# Reviewing a nanobody against a bacterial low molecular weight phosphotyrosine protein phosphatase

The surface under review is the C-terminal helix of a bacterial low molecular weight phosphotyrosine protein phosphatase, together with a nearby strand and the loop that follows it. The binder is a 115-residue nanobody (VHH).

Target sequence: MNILFICSRNQWRSPTAEQIWRNHATWSVSSAGTSRNAKRRVTAEHIRWADIIFVMEQKHKSRLIADFTRLLDYKPIHVLEIPDEYQYMDPELILILKESVPDIVTLTI

Starting nanobody: QLQLVESGGGLVQAGGSMRLSCAASRNIVDFTVGWHRQAPGKQRELVAKIIDDRTYYADSVKGRFTISRDNTKNTVYLQMNSLKVEDTAVYYCAALGSGGNNPYWGQGTQVTVSS

This is the structural model for those sequences.
């Protein structure tokens, strides 16, 4: 199961999600950003690779749809509604991600 | 919004049977509906799910539990047979729409299996 996490700059929220599940037994995880200034900018390769996409906010979903329209056909995109208020590996952010992401993955596959 | 209400839990002896119901406040035909459970001190786990006519079961309940859906009543059921003490948990109904938002959750219903 290939899981892609998206935020704006790929500095705090999406890299935290990637780190939490980096060594997961059955998930392959990656992260990227929608901003042109992102640490790792999202590409068509990321979109093709992903089985499930998690975005932190609705604006990220809207940006992906605008940039990758047909590549997103039949590809699950979930909006976690996690605001840009957390630094990397913030304990509260880790809790939020662990409380929601696994349940969504198991319901989706 | 969608509200989910679980019912049917309670105390049962090992080897017994119980049926849980998950009533939805509106039509859920296009939703993936799952039953999850959480035992004390354990992580919540998917037990069974249904999408359209397809079902999935965790290995620990396969052959003993059956998930079913009645779309005319907006209700999903979990029939639990040959219950074991390790099936003791709070059982939660979850529904995930095709739009990719977070799941809707019920409040949960306690199932206690005594030996």
């Amino acid at each position: 199961m290939n899981i892609l996490f998206i935020c704006s700059r790929n500095q705090w929220r999406s890299p935290t999600a990637e780190q939490i599940w980096r060594n997961h037994a059955t998930w392959s995880v990656s992260s990227a950003g929608t901003s042109r200034n992102a640490k790792r900018r999202v590409t068509a390769e990321h979109i093709r690779w992903a089985d499930i996409i998690f975005v932190m906010e609705q604006k990220h979903k809207s940006r992906l749809i605008a940039d990758f329209t047909r590549l997103l056909d039949y590809k699950p995109i979930h909006v976690l509604e996690i605001p840009d208020e957390y630094q990397y590996m913030d304990p509260e952010l880790i809790l939020i991600l662990k409380e929601s992401v696994p349940d969504i993955v198991t319901l989706t596959i | 919004q969608l509200q989910l209400v679980e019912s049917g839990g309670g105390l049962v002896q090992a080897g017994g049977s119980m049926r849980l119901s998950c009533a939805a406040s509106r039509n859920i035909v296009d939703f993936t509906v799952g039953w999850h459970r959480q035992a004390p001190g354990k992580q919540r786990e998917l037990v069974a799910k249904i999408i359209d006519d397809r079902t999935y079961y965790a290995d620990s309940v396969k052959g003993r539990f059956t998930i079913s859906r009645d779309n005319t009543k907006n209700t999903v059921y979990l029939q639990m047979n040959s219950l074991k003490v390790e099936d003791t948990a709070v059982y939660y109904c979850a529904a995930l729409g095709s739009g990719g938002n977070n799941p809707y959750w019920g409040q949960g219903t306690q199932v206690t299996v005594s030996s």

All structures and effects on binding are computed rather than measured. Residues are numbered sequentially along each chain, not by an antibody scheme. Each variant is built on the parent sequence, meaning the best design so far, and compared with it. The starting nanobody has no reliable predicted position on the target.

## 1. N101P

What N101P does, basically, is reduce predicted binding. Proline restricts the backbone of the binder's CDR3, but neither version docks convincingly, so no contacts explain the loss. The change is dropped.

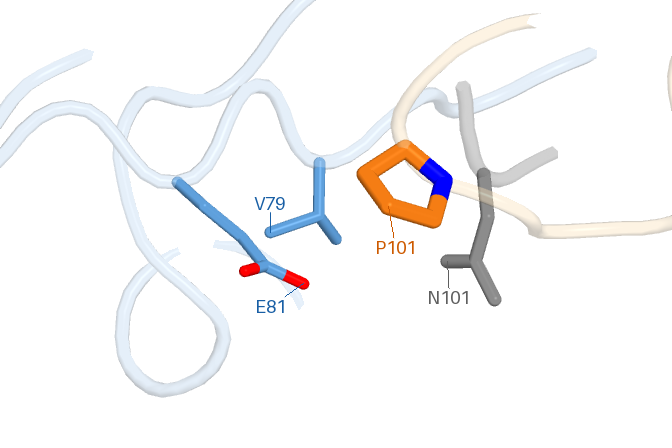
N101P is shown with target V79 and E81, the old side chain in gray, the new one in orange and target residues in blue. These views use one predicted model apiece and draw its polar contacts as dashes; a bond that most other predictions lack is treated as absent in the text.

## 2. T32I/L96F/G100T

The takeaway for T32I/L96F/G100T is that modelled binding deteriorates. The changes add bulk to CDR1 and CDR3, yet the nanobody still finds no dependable position, leaving the cause open. The starting sequence remains the parent.

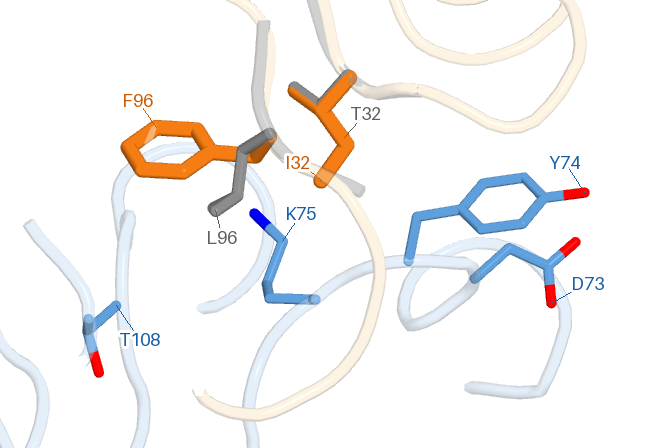
L96F and T32I appear with target D73, Y74, K75 and T108, with the old binder laid onto the new pose.

## 3. P103V

According to the prediction, the P103V variant binds better than the parent sequence. The nanobody now takes a defined position, with V103 in CDR3 resting against D103, I104 and L107 of the target helix. Valine's compact, branched side chain probably suits this largely nonpolar patch, and removing proline may also free the backbone. P103V is carried forward.

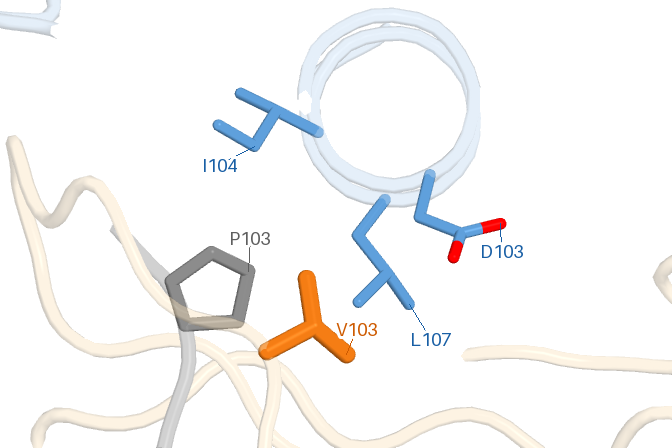
P103V is shown with target D103, I104 and L107.

## 4. G34E/G100Y/N101S

The expected effect of G34E/G100Y/N101S is that binding gets much weaker. In the parent, G34 of CDR1 grazes target L107, while in CDR3 the G100 backbone hydrogen bonds to target H78 and N101 lies against target L80. The variant has no reliable placement. A charge beside leucine or a large ring replacing a flexible glycine could be responsible. None of the changes is kept.

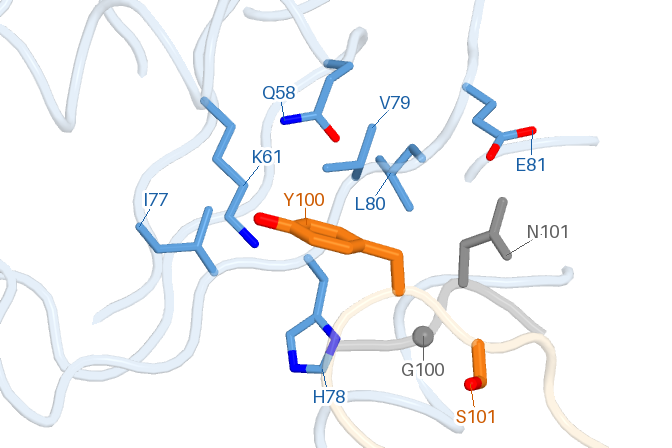
N101S and G100Y are laid onto the earlier design's pose, with target residues including H78, V79, L80 and E81.

## 5. K49Y/L96I

What K49Y/L96I does is sharply reduce predicted binding. The parent's K49, in CDR2, hydrogen bonds to the backbone of target T106, L107 and I109 and leans on L107, while its L96 covers target I104 and L107. The variant no longer docks convincingly. Lysine suits the exposed carbonyls at a helix end in a way tyrosine probably cannot match, although isoleucine's different branching may also matter. The parent stands.

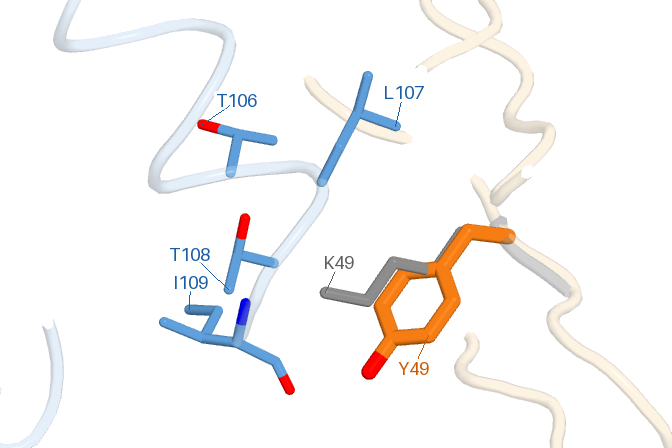
K49Y is laid onto the earlier design's pose, with target T106, L107, T108 and I109.

## 6. S98I/V103P

For S98I/V103P, the takeaway is that computed binding deteriorates. Binder S98 has no lasting contact, whereas V103 sits against target D103, I104 and L107. With proline restored, the position becomes uncertain again. This mirrors variant 3 and points to the reversal as the likely cause, without clearing S98I. Both changes are dropped.

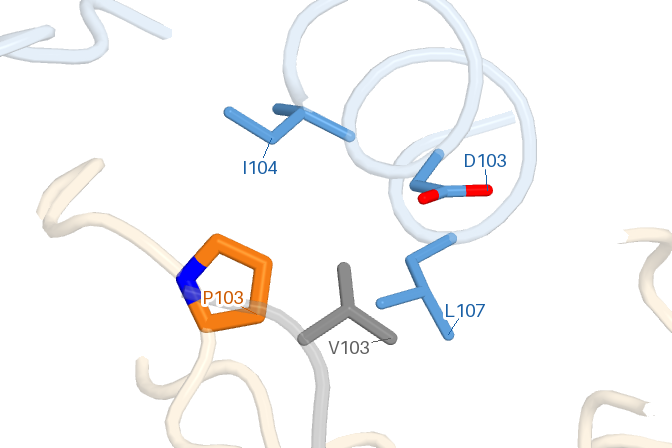
V103P is shown with target D103, I104 and L107.

## 7. T32Y/A94M

The T32Y/A94M variant is predicted to bind far worse than the parent sequence. Binder T32 rests on target L107, and binder A94 just reaches the same leucine. Both replacements are much larger, and no credible docking remains, which suggests crowding around that residue. Neither is kept.

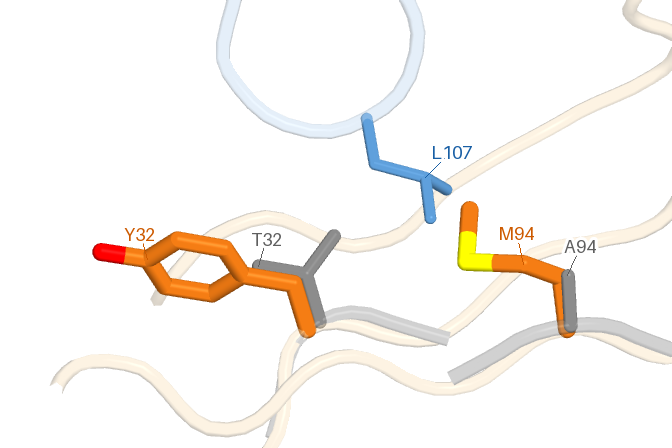
T32Y and A94M are laid onto the earlier design's pose, with target L107.

## 8. T32I/N101P

The expected effect of T32I/N101P is that binding gets much stronger. In CDR1, I32 keeps threonine's contact with target L107 and extends to T108. In CDR3, P101 meets target I96 where asparagine met L80, and binder G100 gains a backbone-to-backbone hydrogen bond with V79 of the target strand.

Isoleucine plausibly covers the helix better while proline shapes the loop, but their shares cannot be separated. Both appear in unsuccessful variants earlier (1 and 2), so their value may depend on binder V103 being present. Both are carried forward.

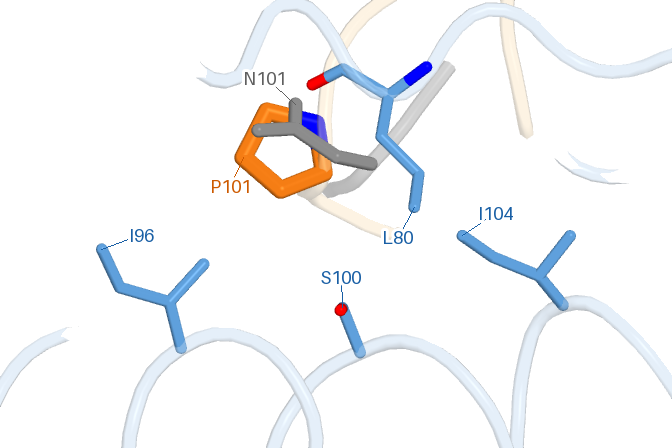
N101P appears with target L80, I96, S100 and I104, with the old binder laid onto the new pose.

## 9. I51T/G97I/S98P

What I51T/G97I/S98P does is lower predicted binding. The parent's contacts here are faint: I51 with target L107 and T108, G97 with target H78, and S98 with target H78 and V79. The nanobody shifts, bringing P98 against target D73 and T51 just within its reach, while I97 has no steady partner. The contacts gained in variant 8, to target T108, V79 and I96, disappear, which probably outweighs the new ones. The parent is retained.

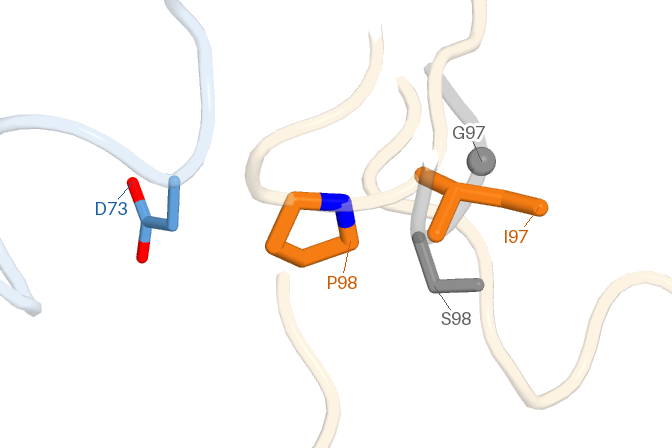
S98P and G97I appear with target D73, with the old binder laid onto the new pose.

## 10. V29D/I51T/D52G

The takeaway for V29D/I51T/D52G is that modelled binding declines. Binder positions 29 and 52 have no stable target contact before or after, and T51 loses isoleucine's light touch on target L107 and T108. Elsewhere, binder I32 leaves target T108, the backbone bond to target V79 passes from G100 to G99, and P101 moves from target I96 to L80 and E81. The cost may therefore be indirect. The variant is set aside.

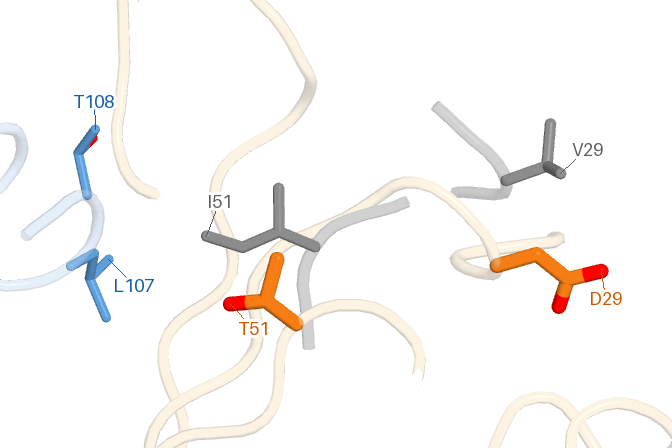
I51T and V29D are shown with target L107 and T108.

## 11. I51Q/R54K

According to the prediction, I51Q/R54K binds far worse than the parent sequence. In CDR2, Q51 gives up the glancing contact with target L107 and T108, and neither residue at 54 engages the target. Binder I32 again leaves target T108, and CDR3 rearranges as in variant 10. A nonpolar residue at 51 may support the neighbouring interface, but the contacts do not explain why this loss is larger. The parent stays.

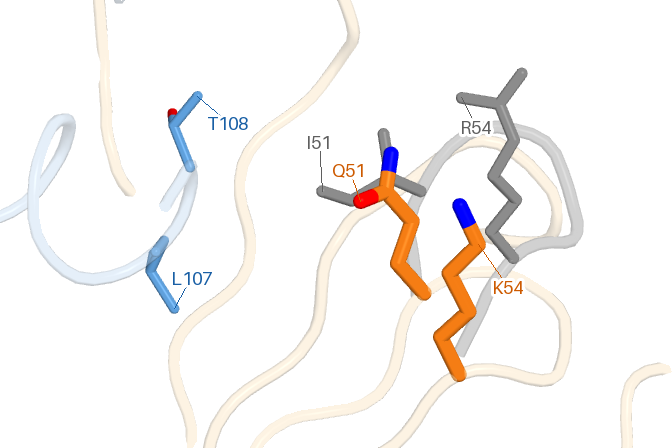
I51Q and R54K are shown with target L107 and T108.

## 12. D52G/G97K/N102R

The expected effect of D52G/G97K/N102R is stronger binding. Binder R102 forms a salt bridge with E81 in the target loop, where asparagine had no steady partner. Binder position 52 stays out of contact, and K97 only brushes target H78, as glycine did.

Binder G99 takes over from G100 in bonding to target V79, and P101 moves from target I96 to L80 and E81. That rearrangement also occurs in variants 10 and 11, so the charge pair is the likelier source of the gain, though it is not tested alone. All three changes are carried forward.

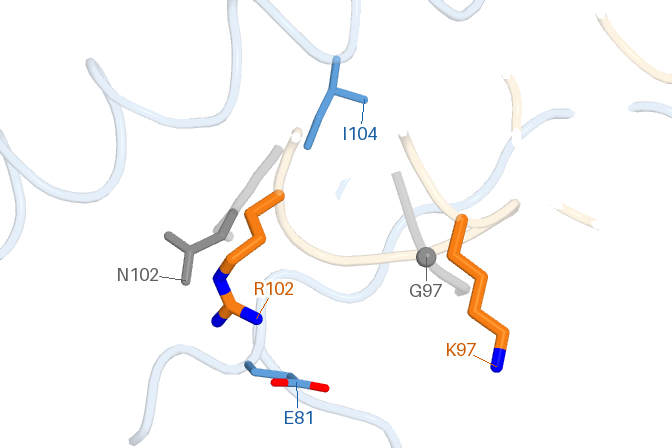
N102R and G97K are shown with target E81 and I104.

## 13. K97L/P101R

What K97L/P101R does is greatly reduce predicted binding. Binder L97 loses the faint contact with target H78. R101 still lies against target L80 and E81 and forms a salt bridge with E81, but binder R102 loses its own. One bridge merely replaces another, and giving up proline's rigidity may add a cost. Neither change is kept.

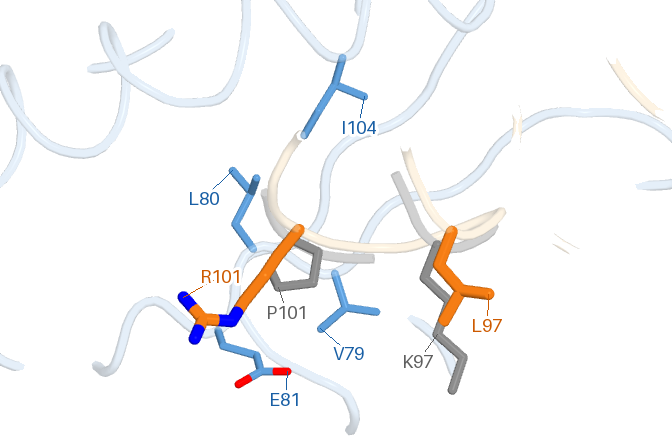
P101R and K97L are shown with target V79, L80, E81 and I104.

## 14. G34R/L96T

With G34R/L96T, the takeaway is that computed binding deteriorates badly. The parent's G34 skims target L107, and its L96 spans target H78, I104 and L107. The variant cannot be placed reliably. Arginine may not fit at 34, and the smaller, polar threonine probably covers the nonpolar patch poorly. The parent is unchanged.

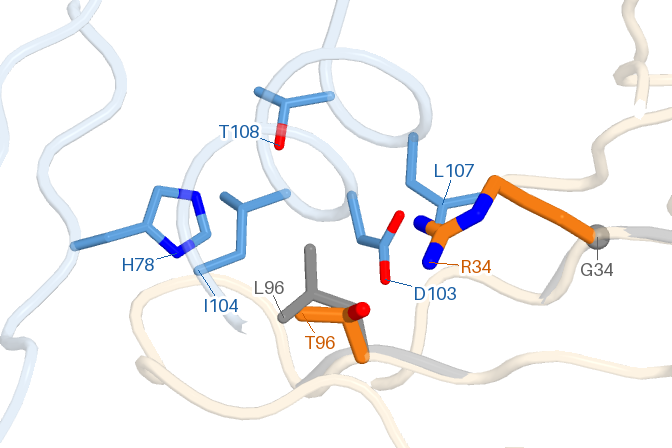
L96T and G34R are laid onto the earlier design's pose, with target H78, D103, I104, L107 and T108.

## 15. F31Y

The F31Y variant is predicted to bind about as well as the parent sequence. Neither ring at this CDR1 position holds a target contact, so the added hydroxyl seems to matter little. Binder H36 gains a contact with target L107 without evident benefit. The change is not adopted.

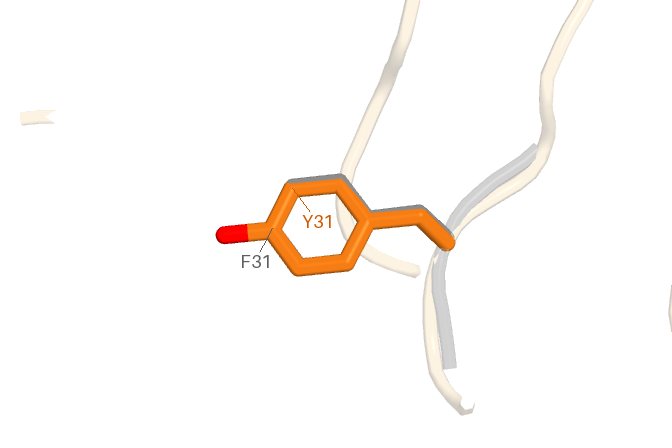
F31Y is shown with no target residue close enough to be drawn.

## 16. V103M

The expected effect of V103M is that binding gets much weaker. Methionine touches the same target residues as valine (D103, I104 and L107), but the binder's framework W105 loses its hydrogen bond to target D103. The longer, more flexible side chain probably disturbs that neighbouring interaction. Valine stays.

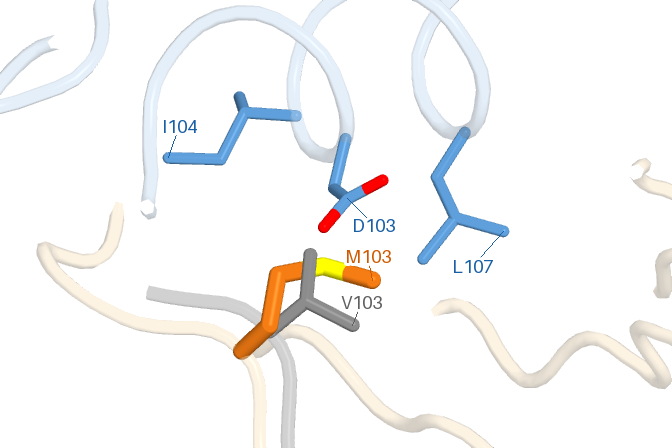
V103M is shown with target D103, I104 and L107.

## What this target wants from a binder

The best design is variant 12, which carries T32I/D52G/G97K/N101P/N102R/P103V and is predicted to bind far better than the start.

Final sequence: QLQLVESGGGLVQAGGSMRLSCAASRNIVDFIVGWHRQAPGKQRELVAKIIGDRTYYADSVKGRFTISRDNTKNTVYLQMNSLKVEDTAVYYCAALKSGGPRVYWGQGTQVTVSS

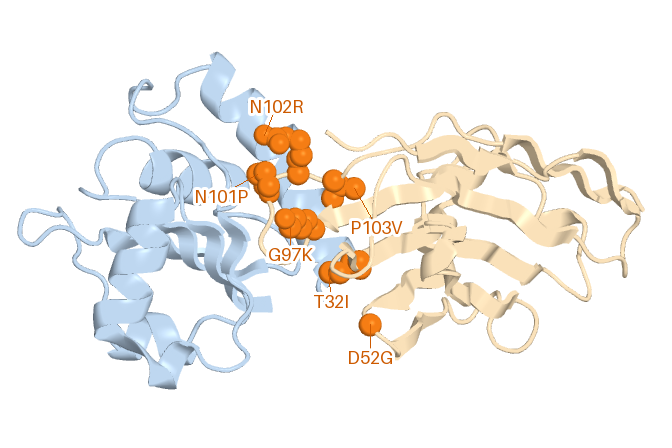
The whole final complex is shown with the target in pale blue, the binder in pale orange and side chains that differ from the start as orange spheres.

On the target helix, the predictions favor closely fitted aliphatic side chains. Binder I32, L96 and V103 gather around target L107, with the latter two also covering I104. The evidence is cleanest at binder position 103, where single changes put valine ahead of both proline and methionine. Around this core, binder K49 bonds to the backbone at the helix end, framework L46 rests on target T106, and W105 bonds to target D103.

Along the target strand and loop, the predictions favor a CDR3 that offers its backbone and a positive charge. Binder G99 and G100 hydrogen bond to target V79 and H78 respectively, a rigid P101 lies against target L80 and E81, and R102 pairs with that glutamate.

The predictions argue against charged residues at binder position 34, large side chains at 32 and 94, polar ones at 51, and replacement of K49, L96 or G100. These cautions come from combined changes, so each is an inference. Above all, the models favor a snug nonpolar fit around target L107 that leaves the surrounding hydrogen bonds intact.